Minibinder replacements against a Paracoccaceae Hint domain protein

The target was a Hedgehog/Intein (Hint) domain-containing protein from Paracoccaceae.

Target sequence: MTDPFATAPQAGVHVLHGLGAALPPGTEILTLAGALPAEALYPGERVITRDAGAQPLLEITRHTVAADMRFIHVSRDALGGKPTRDLLLPATQPVLLRDWRAQAMFGTPSARVALSRLVDGEHLRWSDARPAALLSLRFRREHVIYADGLEVMSAHA

Starting binder sequence: MTKEERREKYKKAIKDHVAFLESNKKDLEEAEFPEDSKEKVKNIIKEIDEMIEELEKMDGEEVYENKDEIADKLSKIMRKVSEIKAEAYARQ

In silico complex, binder last:
């Protein structure tokens, strides 16, 4: 079984660009306690996941942004009506793709894919802007969480 | 955390979960769907409305006490919303 997540951009990006799944401060994460900015989360916070209900956050790590990291501007509504506001995300951030792109690119109704694979020059664009920091959120295993409504993968276990 | 702090924290959660549900309901109301999907969309909107009504009747202690059930319902509704939107996009 080929997992596009396991065989492609994350492994290459970790070598070339550093972090795989990470979110800038200010990104709102849907939790049992409501929508909270990522930097306000603590270990033990119950985060709402698409795949597994509420799951406890095990670790949150703040990273400086390396000079060779690349970022993608994701326009409001770019991916099936989400995110609910413009986001600046690392190119390595994997998302759960469930719109027409999943069938077109992978022949499946859904796919887990790094944002770099989705750049179209219009709704998802390479950007020279950089966030001040990145936050990685780790659970007992990877989950799909809601970042300003966008379905994104959490960090590897 | 004291009982009062927990009650206050989860009282805010009601507002945020309602806002999250309202945002996703708006997505369904504003999108165009194939005729044969419209009944499913109406049923999902009904599920969203019912959950909003349920949440708005709760206080923070009830949210905490029912947290696993609430999380499961939210996740299931959001999967339905995501899936119906994906089906509509695939057919456009």
């Amino acid at each position: 079984m080929t997992d596009p997540f396991a065989t492609a951009p994350q492994a290459g990006v970790h070598v070339l660009h550093g972090l795989g799944a990470a979110l800038p401060p200010g990104t709102e994460i849907l939790t049992l306690a409501g929508a909270l900015p990522a930097e306000a989360l603590y270990p033990g916070e119950r985060v709402i996941t698409r795949d597994a209900g509420a799951q406890p956050l095990l670790e949150i790590t703040r990273h400086t942004v390396a000079a060779d990291m690349r970022f993608i501007h994701v326009s409001r509504d770019a991916l099936g009506g989400k995110p609910t506001r413009d986001l600046l995300l690392p190119a390595t951030q994997p998302v759960l793709l469930r719109d027409w792109r999943a069938q077109a690119m992978f022949g499946t109704p859904s796919a887990r894919v790094a944002l770099s694979r989705l750049v179209d020059g219009e709704h998802l664009r390479w950007s020279d802007a950089r966030p001040a920091a990145l936050l990685s959120l780790r659970f007992r295993r990877e989950h799909v969480i809601y970042a300003d409504g966008l379905e994104v993968m959490s960090a590897h276990a | 955390m004291t009982k009062e702090e927990r009650r206050e924290k989860y009282k805010k959660a009601i507002k945020d979960h309602v806002a999250f549900l309202e945002s996703n309901k708006k997505d369904l109301e504003e999108a165009e769907f194939p005729e044969d999907s419209k009944e499913k969309v109406k049923n999902i909107i009904k599920e969203i409305d019912e959950m909003i009504e349920e949440l708005e009747k709760m206080d923070g202690e009830e949210v905490y006490e029912n947290k696993d059930e609430i999380a499961d319902k939210l996740s299931k509704i959001m999967r339905k919303v995501s899936e119906i939107k994906a089906e509509a996009y695939a057919r456009q």

All structures here were modeled, and every effect on binding is a prediction drawn from them rather than a measurement.

With D16M and Y89L, the binder's predicted hold on the target loosened relative to the starting design, which remained the current lead. Asp16, in the binder's first helix, had rested on target Gly34 and hydrogen bonded to the backbone of Ala35. Tyr89, late in the third helix, had lain against target Asp99 and Trp100. Methionine cannot replicate that polar bond and leucine offers less surface than tyrosine, so either could have mattered, but the design had no reliable bound model to check.

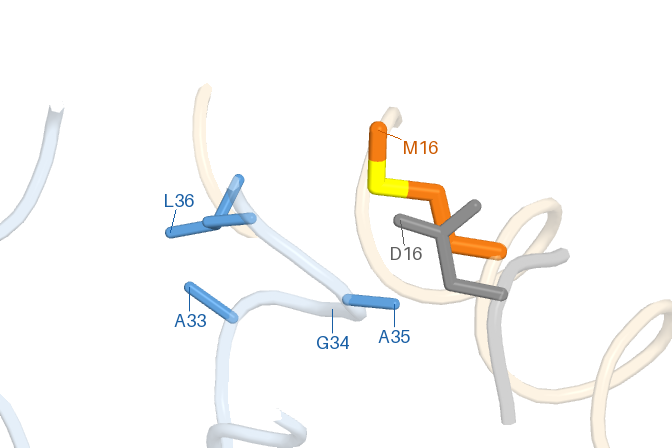
D16M near target Ala33, Gly34, Ala35 and Leu36, with the old side chain in gray, the new one in orange and target residues in blue. These views use one predicted model apiece and draw its polar contacts as dashes; the discussion ignores those that don't recur across predictions.

The next design carried R79K and S82A in the third helix and was predicted to bind more weakly than the current lead. Binder Arg79 had leaned on target Arg50 and hydrogen bonded to its backbone, while binder Ser82 had bonded to target Arg98. Lysine keeps the charge but has less reach, and alanine lacks the hydroxyl. The binder could not be placed with confidence, and the two effects could not be separated.

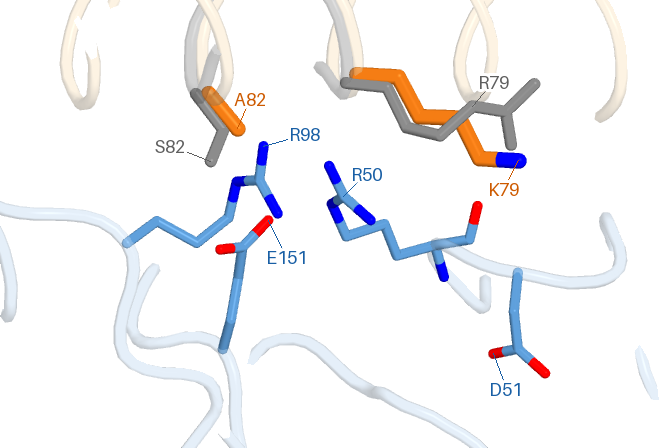
R79K and S82A laid onto the earlier pose, beside target Arg50, Asp51, Arg98 and Glu151.

With L74V and M78V included, the binder was expected to underperform the current lead. In its third helix, Met78 had packed against target Tyr146, whereas Leu74 had no consistent target contact. Valine is shorter than both and less comfortable in a helix, which may explain why no convincing complex emerged.

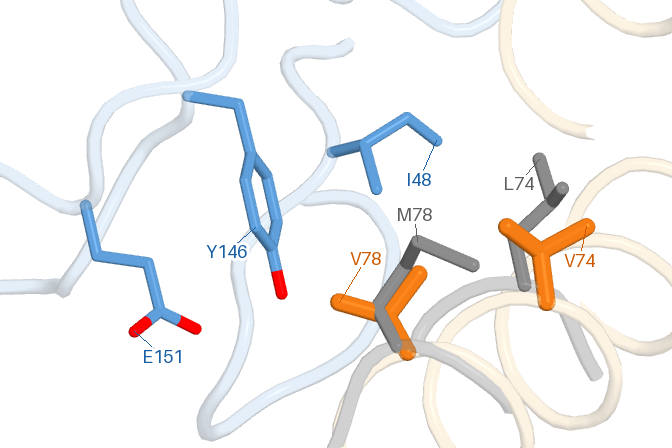
L74V and M78V laid onto the earlier pose, beside target Ile48, Tyr146 and Glu151.

Computationally, the binder carrying S75D and E83D bound comparably to the current lead, and neither replacement was kept. Binder position 75 traded a hydrogen bond to the backbone of target Thr49 for a salt bridge with Arg46. Shortening binder Glu83 to aspartate cost its salt bridge with target Arg50. Binder Asn24 and Asp27 also let go of target Lys82, and binder Lys9 stopped packing on Ala33. The gain and losses apparently canceled.

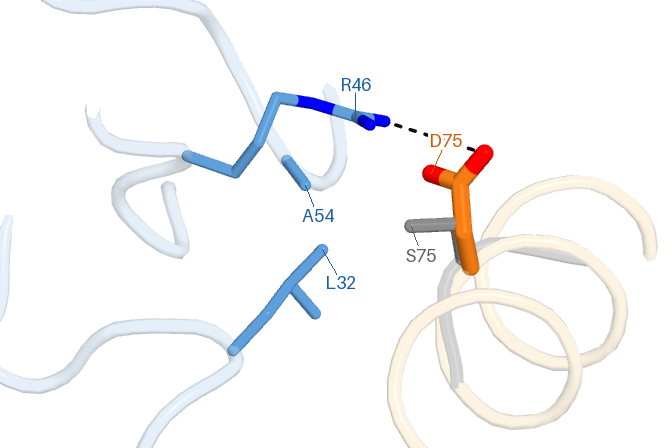
S75D with the old binder laid onto the new pose, beside target Leu32, Arg46 and Ala54.

With S82Q and E83K, the modeled grip on the target loosened. Binder Ser82 and Glu83 had engaged target Arg98 and Arg50, respectively. The replacements put a longer side chain at the first site and reversed the charge at the second. Lysine facing arginine is a plausible source of repulsion, but the binding pose was uncertain and neither replacement was tested alone.

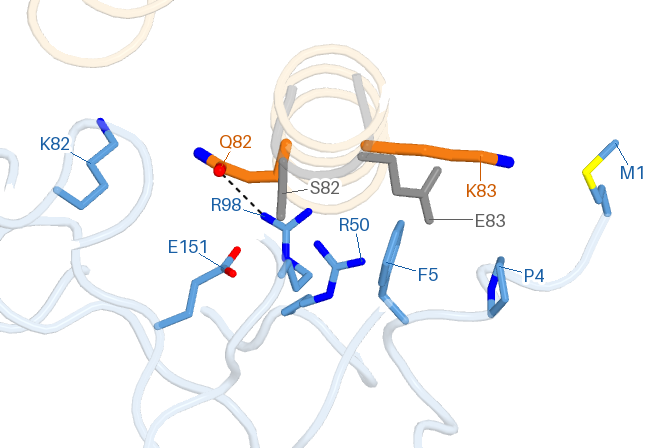
S82Q and E83K with nearby target residues, including Arg50, Lys82, Arg98 and Glu151.

S23T was evaluated next, and this binder was predicted to bind more weakly than the current lead. Ser23, in the binder's first helix, had only grazed target Lys82 and Thr84. Threonine keeps the hydroxyl and adds a methyl group, yet it left no dependable pose. Such faint contacts did not explain the result.

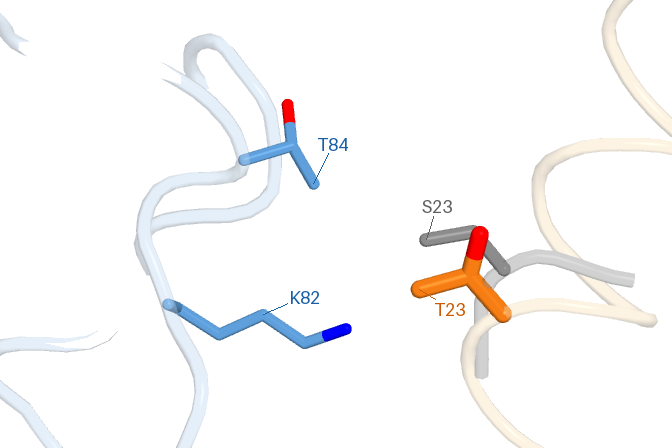
S23T beside target Lys82 and Thr84.

A binder containing Y10F was expected to fall short of the current lead. Tyr10, in the first helix, had sat against the target loop residues Leu32 and Ala33. Phenylalanine preserves the ring and removes only the hydroxyl, but the model no longer settled on a trustworthy arrangement. The packing alone did not show why the hydroxyl should matter.

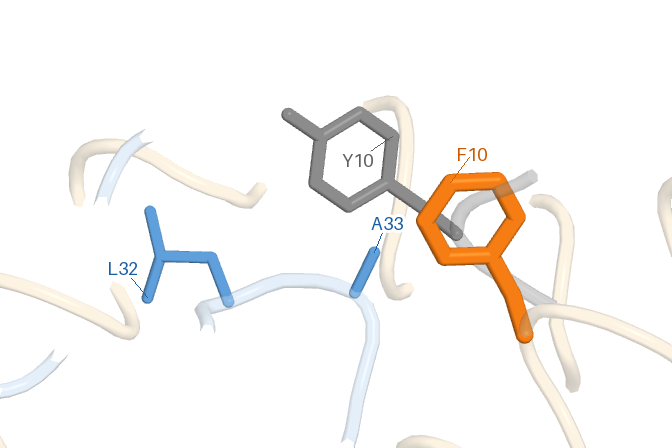
Y10F beside target Leu32 and Ala33.

In the computation, the binder carrying D16T and H17R compared unfavorably with the current lead. Binder Asp16 had bonded to the target backbone at Ala35, and binder His17 had both packed on Leu32 and bonded to its backbone. Threonine has less reach than aspartate, and arginine substitutes a flexible, charged chain for a ring beside a nonpolar residue. Either might have disturbed the fit to this loop, though there was no firm pose to confirm it.

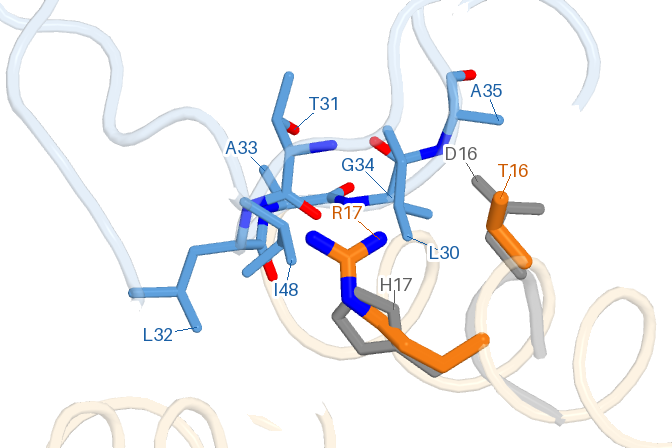
D16T and H17R laid onto the earlier pose, beside target Leu30 through Ala35 and Ile48.

With S82Y, the predicted hold on the target weakened. A bulky ring took the place of the small binder serine that had bonded to target Arg98, and the binding position became uncertain. Alanine, glutamine and tyrosine had now all appeared at this site in poorer designs. That suggested a preference for a small polar side chain, although only tyrosine was tried on its own.

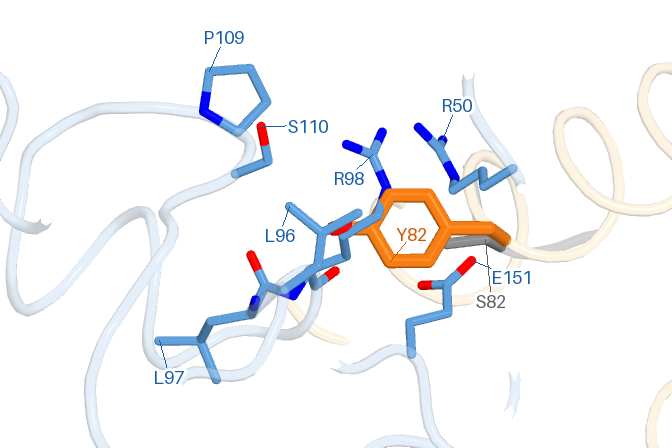
S82Y laid onto the earlier pose, among target residues including Arg50, Arg98, Pro109 and Glu151.

The design with Y10G was predicted to bind less strongly than the current lead. Glycine removed the binder side chain that had covered target Leu32 and Ala33, and it also tends to destabilize helices. No credible complex was obtained. Since phenylalanine had also fared worse, ring packing was probably not all that tyrosine supplied in the starting design.

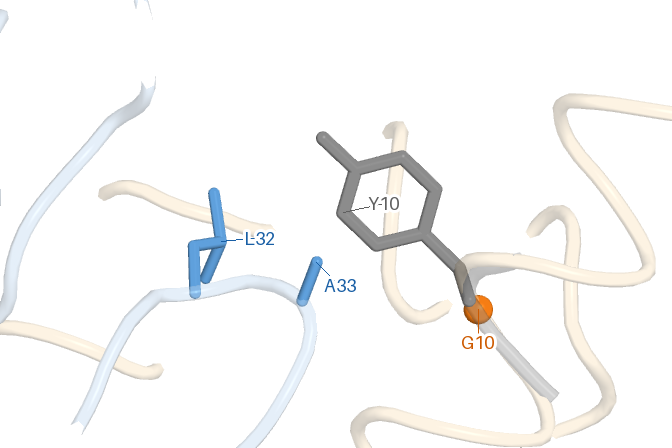
Y10G laid onto the earlier pose, beside target Leu32 and Ala33.

With K85Y and Y89R included, the binder was expected to track the current lead closely, and the pair was not carried forward. Binder Lys85 had bonded to the backbone of target Gly80 while sitting near the like charge of Lys82, whereas Tyr85 merely brushed Arg50. Binder position 89 left target Asp99 and Trp100 to pack on Pro109 and hydrogen bond to Ser110.

The binder also shifted. Its Phe20 reached target Ile48, and its Asp27 paired with Arg98 but approached the negative Glu151. Binder Lys9 lost target Ala33 and Glu45, and binder Tyr10 lost Leu32. This appeared to be an even exchange of contacts.

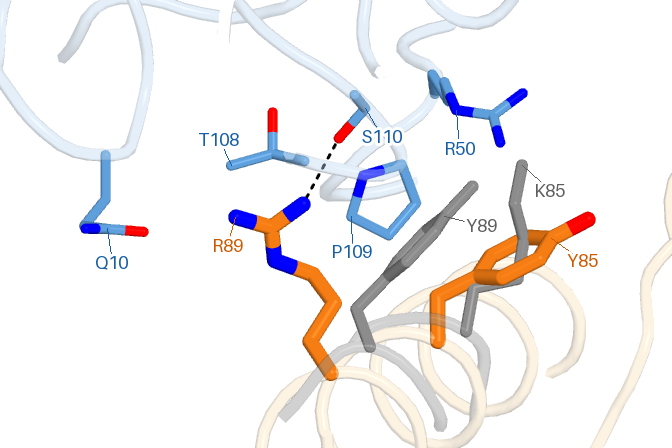
K85Y and Y89R with the old binder laid onto the new pose, near target Arg50, Thr108, Pro109 and Ser110.

Computationally, the binder carrying H17W bound far more favorably than the current lead and took its place. Binder His17 had packed on target Leu32 and bonded to its backbone. Trp17 packed on both Leu30 and Leu32 and bonded to the backbone of Thr31. The larger indole ring probably suited this site because it covers more nonpolar surface while retaining a hydrogen bond donor.

Elsewhere, binder Ser75 gained a bond to the backbone of target Gly53. Binder Lys9 lost Ala33 and Glu45, and binder Tyr10 lost Leu32, so those contacts were evidently dispensable with tryptophan present.

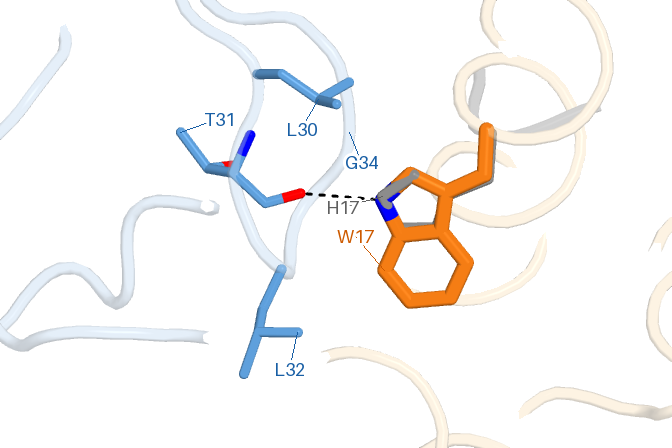
H17W beside target Leu30, Thr31, Leu32 and Gly34.

With D68E added to the Trp17 design, the predicted hold tightened greatly, making this the current lead. Position 68, in the binder's third helix, formed a salt bridge with target Arg46 both before and after. The extra methylene of glutamate may have allowed better geometry, and glutamate is also more at home in a helix than aspartate. The unchanged pairing did not by itself account for so large a gain.

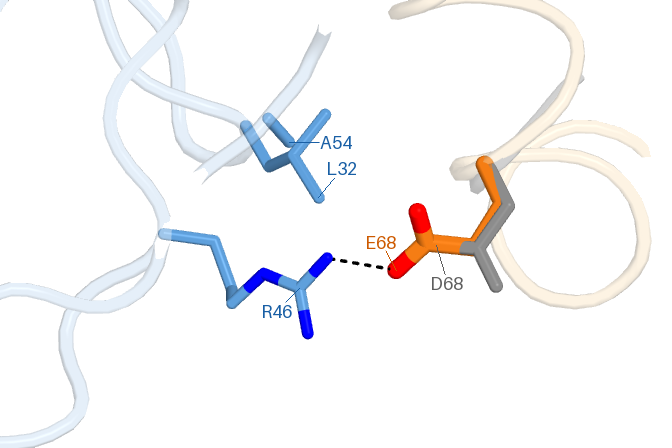
D68E beside target Leu32, Arg46 and Ala54.

L74Q was then evaluated, and the binder was predicted to bind far more weakly than the current lead, so leucine stayed. In that lead, binder Leu74 packed against Ile48 on a target strand. Gln74 made only glancing contact with Leu30 and Ile48, and binder Trp17 picking up Ile48 did not compensate. A polar amide was probably a poor match for this greasy patch. Together with the earlier design containing valine, this suggested that the site needed both length and nonpolar character.

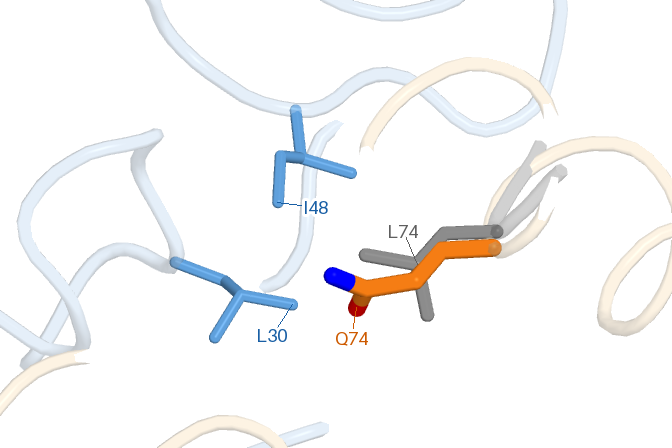
L74Q beside target Leu30 and Ile48.

With N66V and K67L included, the binder was expected to outbind the current lead, and both replacements were kept. Binder position 66 made no lasting target contact as either asparagine or valine. Position 67 packed on target Leu32 in both cases, and leucine plausibly made a better nonpolar partner than lysine, although the gain could not be assigned to either replacement alone.

The binder also moved on the target. Its Trp17 gave up packing on Leu30 and Leu32 for Ile48 and added a bond to the Leu32 backbone. Binder Asp27 gained a salt bridge with target Arg98, while binder Asp16 stopped packing on Ala35.

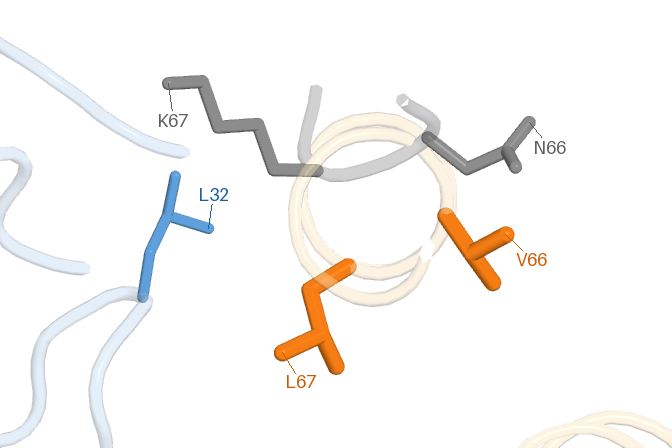
N66V and K67L with target Leu32.

The best design overall combined H17W, N66V, K67L and D68E. It was predicted to bind far better than the starting design, with a confidently modeled interface.

Final binder sequence: MTKEERREKYKKAIKDWVAFLESNKKDLEEAEFPEDSKEKVKNIIKEIDEMIEELEKMDGEEVYEVLEEIADKLSKIMRKVSEIKAEAYARQ

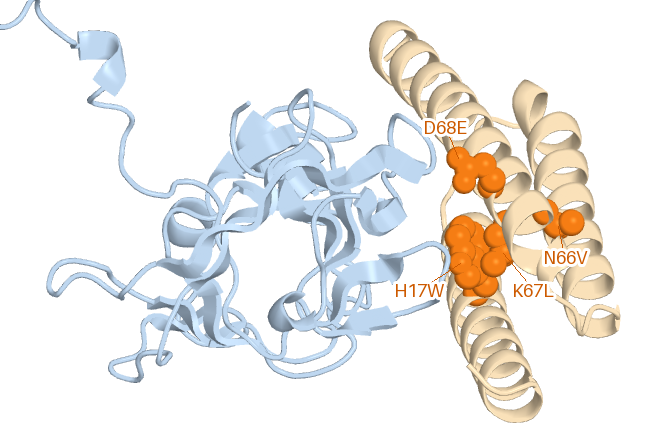
The whole final complex, with the target in pale blue, the binder in pale orange and side chains that differ from the start as orange spheres.

Overall, the predictions favored nonpolar coverage of target Leu30, Leu32, Ile48 and Tyr146, supported by hydrogen bonds to the target backbone. In the binder's first helix, this meant a large ring with a donor at position 17, where tryptophan bonded to target Thr31 and Leu32. It was flanked by Phe20 on target Leu30 and Tyr146 and by Asp16 at the Ala35 backbone, while acidic Asp27 paired with target Lys82 and Arg98.

In the third helix, the predictions favored glutamate at 68 opposite target Arg46, leucine at 74, and leucine at 67 as tested with Val66. The final model also placed the small hydroxyl of binder Ser75 against the target backbone between Thr49 and Gly53, with binder Met78 on Arg50 and binder Tyr89 on Gln103, Gly107 and Pro109.

The clearest thing to avoid was a polar amide at binder position 74. In the starting design, the predictions also disfavored replacing Tyr10 with phenylalanine or glycine, Ser23 with threonine, or Ser82 with tyrosine. Arginine at 17, lysine at 83 and valine at 74 and 78 were also suspect, though each appeared only alongside another replacement.